Interviewer: The target is methylmalonyl-CoA epimerase from unclassified Candidatus Aminicenantes.

Target sequence: MSRIKGLDHIAVAVRDLEEALKIWQEKLGLILEKVEEVESEGIKVAHLRTPEGFTIELMTPLVSGSSLEKFLAQKGEGLHHLCFEVEDIDQWEEDLTSRGISFLPGYPKAGSRQTIIAFVHPRSMTGVLVEFAQPKGSK

Starting minibinder: DREERRRLARRMRRELDKLREFRSLTLADNGGSEEFKEEVRTFVAEARQEGGAFLARLESGELTDVEDAEEDFEDFLRQVSEYASEFALVFFFV

A model of the two together, with the target as the first chain:
Amino acid sequence: MSRIKGLDHIAVAVRDLEEALKIWQEKLGLILEKVEEVESEGIKVAHLRTPEGFTIELMTPLVSGSSLEKFLAQKGEGLHHLCFEVEDIDQWEEDLTSRGISFLPGYPKAGSRQTIIAFVHPRSMTGVLVEFAQPKGSK
Amino acid sequence: DREERRRLARRMRRELDKLREFRSLTLADNGGSEEFKEEVRTFVAEARQEGGAFLARLESGELTDVEDAEEDFEDFLRQVSEYASEFALVFFFV
């Protein structure tokens, strides 16, 4: 039986990564672990950690016309999605479906950085975009 | 091969059901324009037509090479997930 193992990350959409880092890293004191460009998604991501090791991702568009740029244009900066870690995403899909919650079409699929991921429609999650991630080859 | 084709058919049927559910959830939201809603209807209709054709070929036995069928299915999944996530990510945080 699969279940949520914990909160993997929270993602925040921002217009200017350097300005956002002045807030989240400098003023809040979160630890910047790395900044990376995810070309397949057209985004640039800063990975910040809390003192207890929880991850906050600040995401900014890298290319024009990306879905993240459209999000920012319509909604502005702010919370983008929550991601929970699961042990067995295929079993999790079966369990959730039996409870009336389906993954988006075409999921699960390979995510970046050795994960298998799925999103759930935000209308099924009280208006919140929720992601699930299973680490490949682990645990 | 016959068992693998049956498994693939079940997976495609599941995807077709999820496409119908995605359309229903998306269109129930009243934050989107009529243009947005028409794009969702078109996407789902085209995806379901494509998946239905794939399913028909699997079940008729016309599609005999399982590796080719799996490749086509994976291409379908990639296209569908990219489109669905764009609609969910961009248009539901109103």
């Amino acid at each position: 039986m699969s279940r949520i193992k914990g909160l993997d990350h929270i993602a925040v959409a921002v217009r200017d990564l350097e300005e956002a880092l002045k807030i989240w890293q400098e003023k809040l004191g979160l630890i910047l672990e790395k900044v990376e460009e995810v070309e397949s998604e057209g985004i640039k991501v800063a990975h910040l950690r809390t003192p207890e090791g929880f991850t906050i991702e600040l995401m900014t568009p890298l290319v024009s016309g990306s879905s993240l740029e459209k999000f920012l244009a319509q909604k502005g900066e702010g919370l983008h999605h929550l991601c929970f870690e699961v042990e067995d995403i295929d079993q999790w899909e079966e369990d959730l479906t039996s409870r009336g919650i389906s993954f988006l079409p075409g999921y699960p699929k390979a995510g970046s950085r050795q994960t298998i991921i799925a999103f759930v429609h935000p209308r099924s999650m009280t208006g919140v975009l929720v992601e699930f991630a299973q680490p490949k080859g682990s645990k | 091969d016959r068992e693998e084709r049956r498994r693939l058919a079940r997976r495609m049927r599941r995807e077709l059901d999820k496409l119908r559910e995605f359309r229903s959830l998306t269109l129930a939201d009243n934050g989107g324009s009529e243009e947005f809603k028409e794009e969702v209807r078109t996407f789902v209709a085209e995806a379901r037509q494509e998946g239905g054709a794939f399913l028909a070929r699997l079940e008729s036995g016309e599609l005999t090479d399982v590796e080719d069928a799996e490749e086509d299915f994976e291409d379908f999944l990639r296209q569908v997930s990219e489109y669905a996530s764009e609609f969910a990510l961009v248009f539901f945080f109103v």

Designer: Every structure and every change in binding here is predicted, not measured.

Interviewer: Consider binder mutations Arg14 to Lys, Val80 to Ala and Ser85 to Ala. The originals graze target Glu93, pack on Pro105 and pack on Tyr107, respectively. Is predicted binding raised, lowered or preserved?

Designer: Preserved, so the parent sequence stays. Lys14 gains a salt bridge to target Glu93, Ala80 still reaches Pro105, and Ala85 loosens from Tyr107. These changes may offset each other.

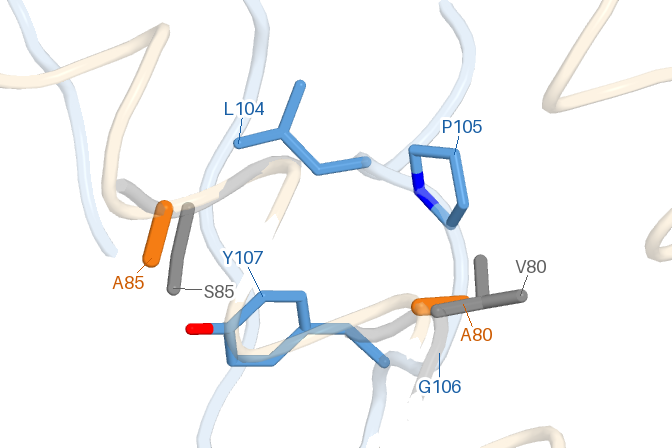
Val80 to Ala and Ser85 to Ala near target Pro105 and Tyr107, with old side chains gray, new ones orange and target residues blue. These views use one predicted model apiece and draw its polar contacts as dashes; some don't hold up in repeat predictions, and the text doesn't count them.

Interviewer: Next, Lys18 to Leu and Val90 to Ala. Lys18 salt-bridges target Glu93, hydrogen-bonds to Tyr107's backbone and packs on Ser102 and Pro105; Val90 touches Ser67 and Lys70. How does the modelled bound state respond?

Designer: It is greatly destabilised. Leu18 keeps only target Pro105, and Ala90 just brushes Gln74. Losing lysine's charged tip probably matters.

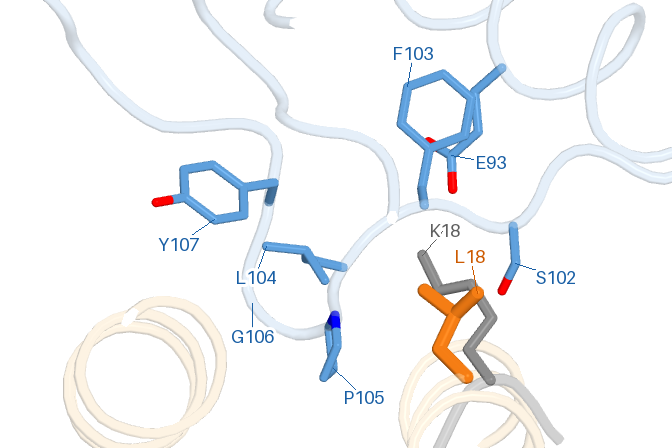
Lys18 to Leu near target Glu93, Pro105 and Tyr107.

Interviewer: Judge Lys18 to Leu with Ser33 to Thr and Ala84 to Val. Ser33 has no steady partner; Ala84 touches target Pro105. Does predicted binding drop?

Designer: Yes, steeply. Val84 adds target Leu104, but Leu18 again lacks lysine's polar bonds, the likely shared cause.

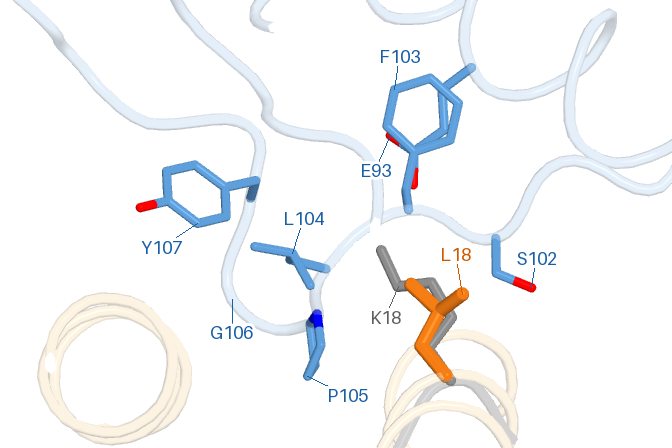
Lys18 to Leu beside target Glu93 and Tyr107.

Interviewer: Now Lys18 to Tyr and Phe93 to Met. Binder Phe93 packs on target Phe71, Lys75 and Leu129. The predicted effect, briefly?

Designer: Strongly negative. Met93 keeps much of that packing. Tyr18 hydrogen-bonds to target Glu93, but apparently cannot replace the salt bridge and backbone bond.

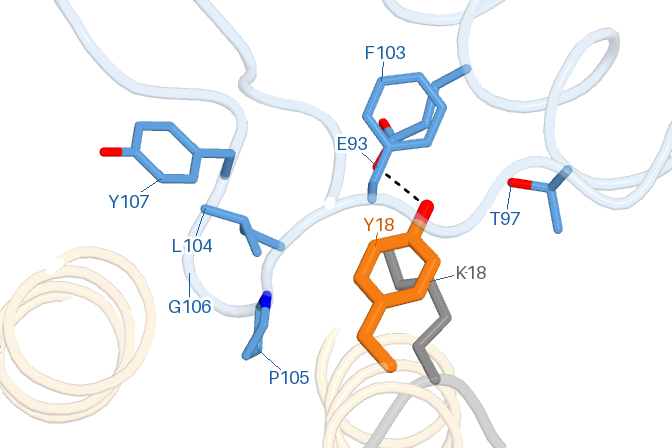
Lys18 to Tyr near target Glu93, Phe103 and Pro105.

Interviewer: Characterise Leu19 to Ile, Leu25 to Ile and Val80 to Glu. Leu19 and Val80 rest on target Pro105, Leu25 on His121.

Designer: Very unfavourable: predicted binding suffers. Both isoleucines keep their partners, while Glu80 only skims target Pro105 and Gly106. A charge beside that nonpolar surface may be costly.

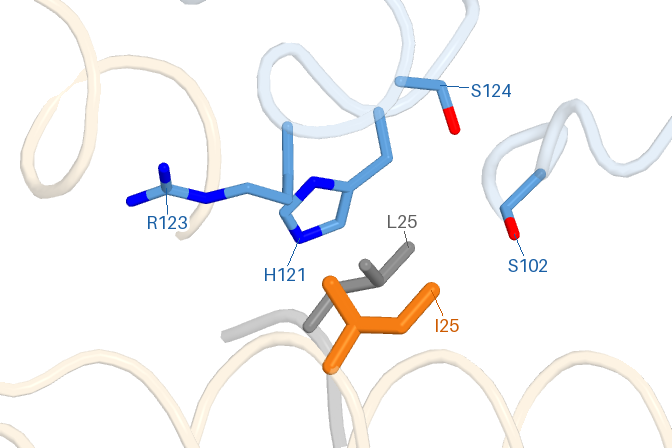
Leu25 to Ile near target His121 and Arg123.

Interviewer: Take Lys18 to Gly, Glu21 to Gln and Phe93 to Gln, where Glu21 hydrogen-bonds to target Ser102. A stronger or weaker predicted binder?

Designer: Much weaker. Gly18 and Gln21 hardly touch the target, and Gln93 loses Phe71 and Leu129. Polar anchoring and hydrophobic packing disappear together, so either could be responsible.

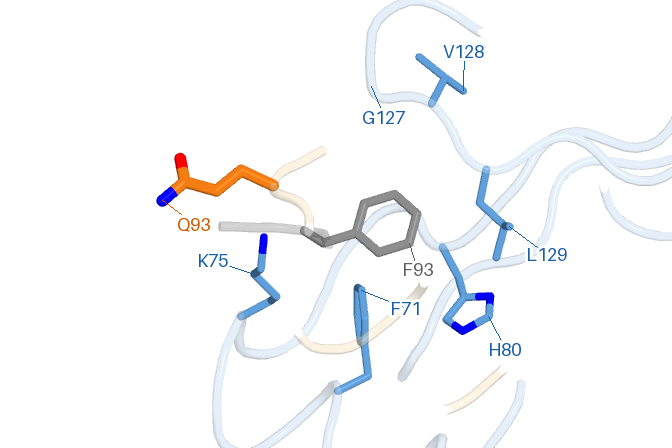
Phe93 to Gln near target Phe71, Lys75 and Leu129.

Interviewer: Consider Arg78 to Asn, Ser85 to Met and Phe92 to Leu. Arg78 has no steady contact, Ser85 touches target Tyr107, and Phe92 touches His121 and Pro122. Does predicted binding rise, fall or hold?

Designer: It rises, and this becomes the parent sequence. Asn78 hydrogen-bonds to target Lys109. Met85 reaches Leu104, Phe119 and Leu129, while Leu92 packs on Phe71, Val128 and Leu129. Better filling of this hydrophobic patch plausibly helps, though no mutation is isolated.

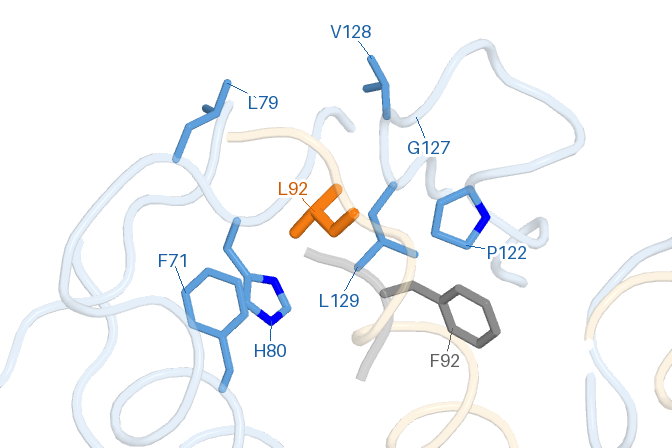
Phe92 to Leu near target Phe71, Val128 and Leu129.

Interviewer: Next, Glu15 to Gln, Ala88 to Val and Phe91 to Asn. Glu15 bonds to target Gly106's backbone, Ala88 touches Leu104 and His121, and Phe91 touches His121 and Arg123. What happens to the modelled bound state?

Designer: It is essentially unaltered, so none is kept. Gln15 adds a bond to target Tyr107's backbone, Val88 touches Leu104 and Pro122, and Asn91 lets go. Gains and losses may cancel.

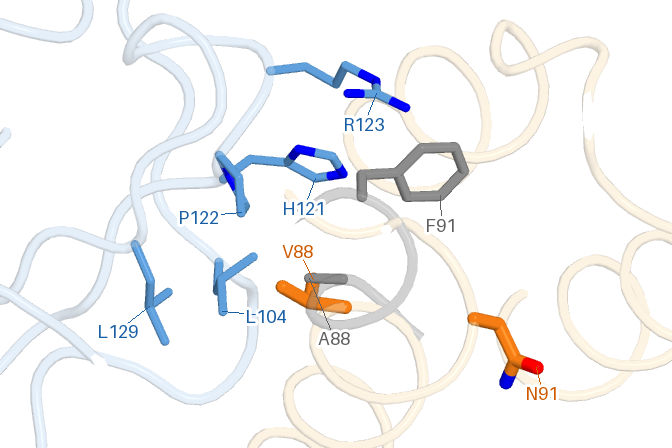
Ala88 to Val and Phe91 to Asn near target Leu104, His121 and Pro122.

Interviewer: Judge Glu15 to Gln with Val94 to Asn. Val94 packs on target Lys75. Does predicted binding drop?

Designer: No, it climbs, and both join the parent sequence. Gln15 bonds to the backbone of target Gly106 and Tyr107, while Asn94 scarcely meets Lys75. An amide can donate hydrogen bonds, unlike charged glutamate, which may suit this loop, but the credit remains shared.

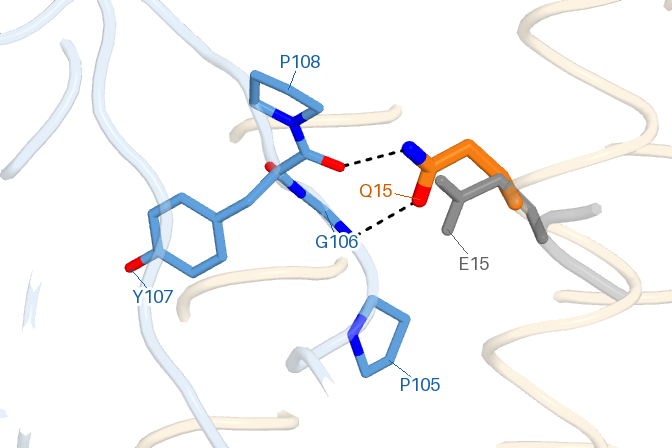
Glu15 to Gln near target Gly106 and Tyr107.

Interviewer: Now Phe22 to Ile, Val80 to His and Glu86 to Gln. Phe22 covers target Leu104, Pro105 and His121, Val80 touches Pro105 and Gly106, and Glu86 salt-bridges Lys70. The predicted effect?

Designer: Negative. Ile22 retains only target Pro105, and His80 barely reaches it. Gln86 trades its salt bridge for hydrogen bonds to Lys70 and Gly65's backbone. Lost packing probably contributes.

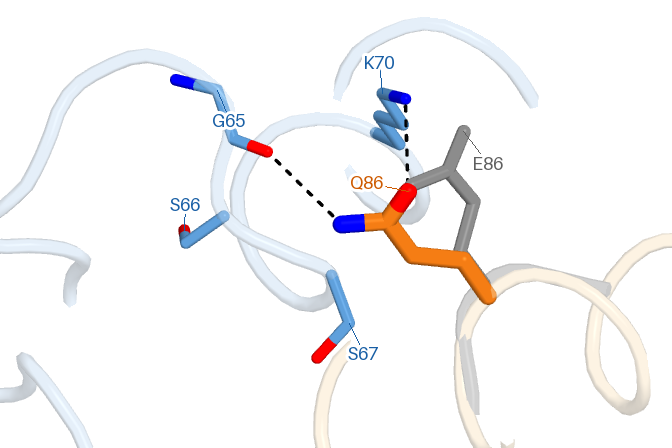
Glu86 to Gln near target Gly65, Ser67 and Lys70.

Interviewer: Characterise Val80 to His, Phe91 to Glu and Leu92 to Ser. Phe91 lies against target His121, Pro122 and Arg123; Leu92 against Phe71, Pro122 and Leu129.

Designer: Unfavourable: predicted binding suffers. Glu91 salt-bridges target Arg123, but Ser92 keeps only Pro122, and His80 again makes little contact. The new charge pair seemingly cannot repay the combined packing losses.

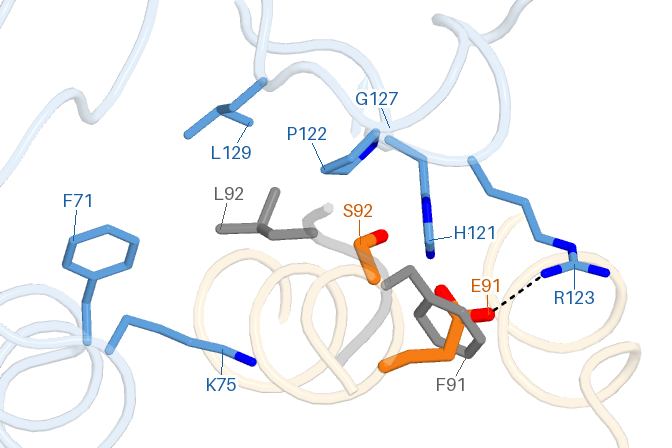
Leu92 to Ser and Phe91 to Glu near target Phe71, Pro122 and Arg123.

Interviewer: Take Phe22 to Thr, replacing the ring on target Pro105, and Asn78 to Gln. Asn78 touches Ser40 and bonds to Lys109. Stronger or weaker in the prediction?

Designer: Weaker. Gln78 hydrogen-bonds to both target partners, whereas Thr22 has no lasting contact, making the missing ring the likelier cause.

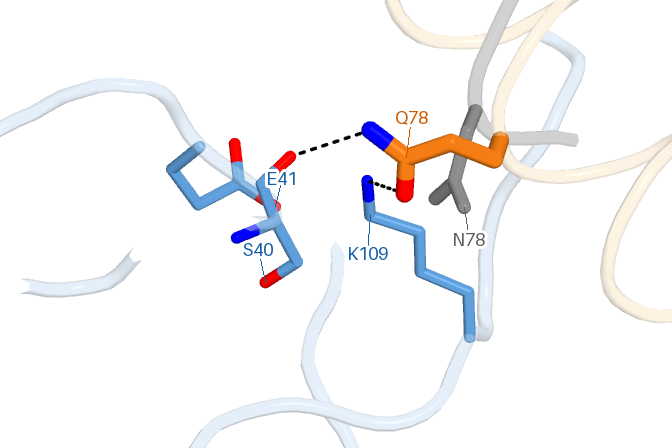
Asn78 to Gln near target Ser40 and Lys109.

Interviewer: Consider Ala84 to Val, at target Pro105, and Phe91 to Asp, at His121 through Arg123. Is predicted binding raised, lowered or preserved?

Designer: Lowered. Asp91 swaps packing for a salt bridge to target Arg123. Val84 reaches Leu104 while binder Met85 loses it, perhaps through crowding. Since the earlier Asn91 variant holds level, losing that ring may not explain everything.

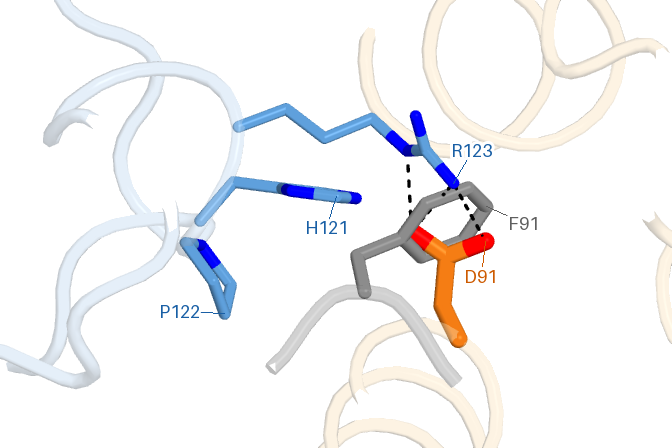
Phe91 to Asp near target His121, Pro122 and Arg123.

Interviewer: Next, Leu25 to Gln, Leu89 to Met and Leu92 to Val. Leu25 touches target His121 and Arg123, Leu89 touches Lys70 and Phe71, and Leu92 touches Phe71, Pro122 and Leu129. How does the modelled bound state fare?

Designer: About the same, so the parent sequence stays. Gln25 adds a hydrogen bond to target Ser124, and Met89 packs on Ser67, Phe71 and Gln74, possibly compensating for Val92's shorter reach.

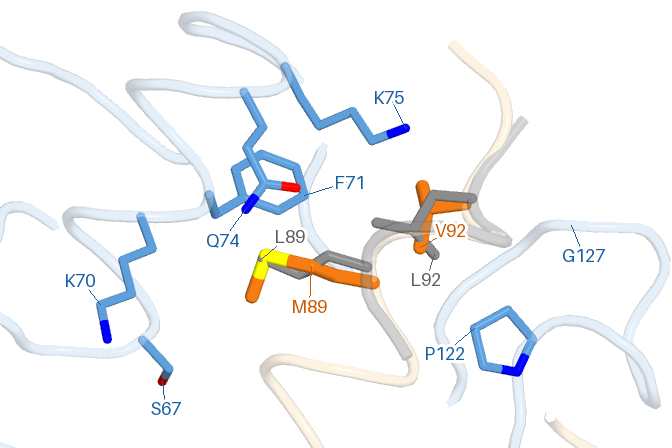
Leu92 to Val and Leu89 to Met near target Phe71, Gln74 and Pro122.

Interviewer: Judge Lys18 to Arg with Leu77 to Tyr. Lys18 still bridges target Glu93 and Tyr107; Leu77 rests on Gly106. Does predicted binding drop?

Designer: Yes, it drops. Arg18 keeps both polar bonds, and Tyr77 spreads from target Gly106 to Lys109. Binder residues 78, 80 and 81 lose some packing, but the contacts give no clear explanation.

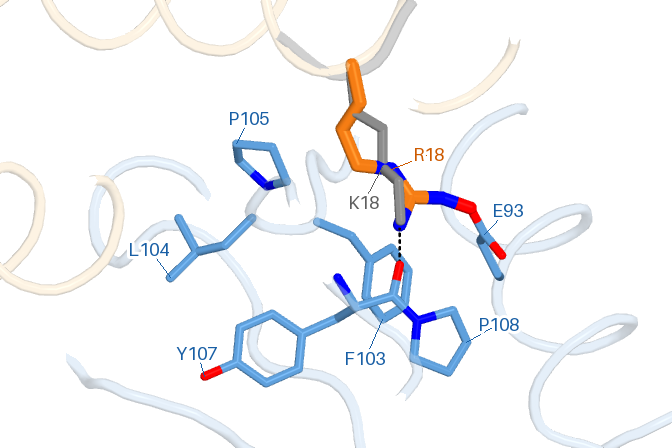
Lys18 to Arg near target Glu93 and Tyr107.

Interviewer: Now Leu19 to Arg, Leu77 to Tyr and Ala88 to Lys. The originals touch target Pro105, Gly106 and Pro122, respectively. The predicted effect, briefly?

Designer: Strongly negative. No reliable bound arrangement emerges, so new contacts are unknown. Long, charged side chains may fit poorly against those prolines.

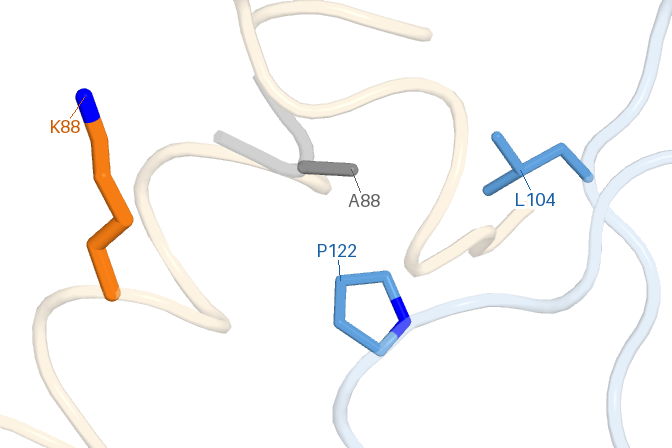
Ala88 to Lys near target Leu104 and Pro122, with the variant overlaid on the parent's pose.

Interviewer: Characterise Phe22 to Tyr, Leu77 to Ser and Asn78 to Thr. The originals lie at target Leu104, Pro105 and His121; at Gly106; and at Ser40 and Lys109.

Designer: Neutral: predicted binding is about unchanged, and the parent sequence stays. Tyr22 keeps the ring's partners, Ser77 still touches target Gly106, and Thr78 only grazes Lys109. The ring seems to matter more than the bond at 78.

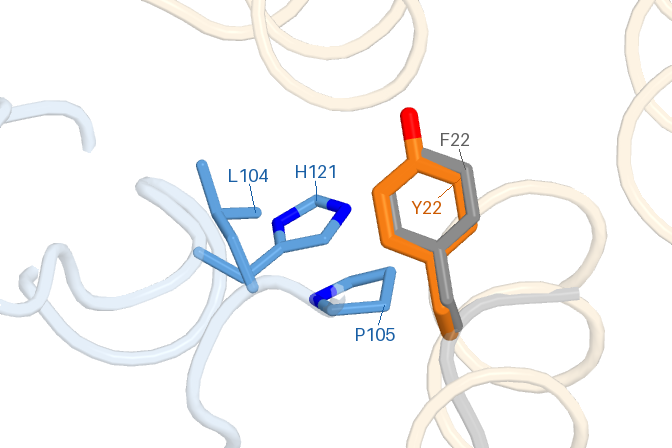
Phe22 to Tyr near target Leu104, Pro105 and His121.

Interviewer: Which design is best overall?

Designer: The one carrying Gln15, Asn78, Met85, Leu92 and Asn94. It has a confidently modelled interface and is predicted to bind far better than the start.

Final sequence: DREERRRLARRMRRQLDKLREFRSLTLADNGGSEEFKEEVRTFVAEARQEGGAFLARLESGELTDVEDAEEDFEDFLNQVSEYAMEFALVFLFN

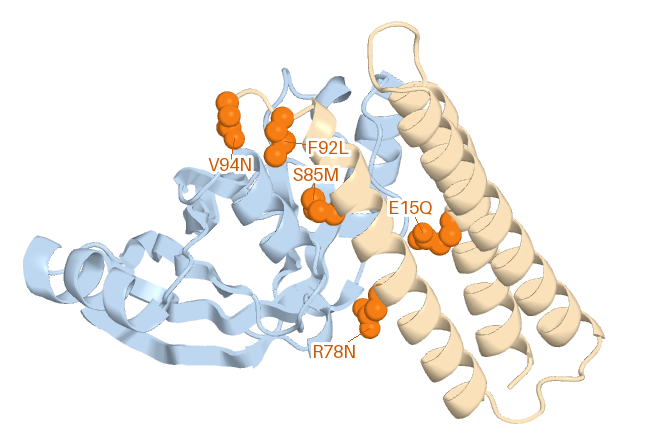
The final complex, with the target pale blue, the binder pale orange and side chains differing from the start as orange spheres.

Interviewer: What does this target want from a binder?

Designer: The predictions favour Lys18, linking target Glu93 to the Tyr107 backbone, with Gln15 bonding to the same loop. They favour an aromatic ring at binder position 22 over target Leu104, Pro105 and His121, and compact nonpolar residues at 19, 80, 84 and 88. Hydrophobic side chains at 85, 89 and 92 suit the target patch around Phe71, Phe119 and Leu129.

They disfavour replacing binder Lys18, removing the ring at 22, acids at 91, Val84, Tyr77, and charged or bulky polar substitutes facing target Pro105. Because the mutations come in groups, each preference is an inference.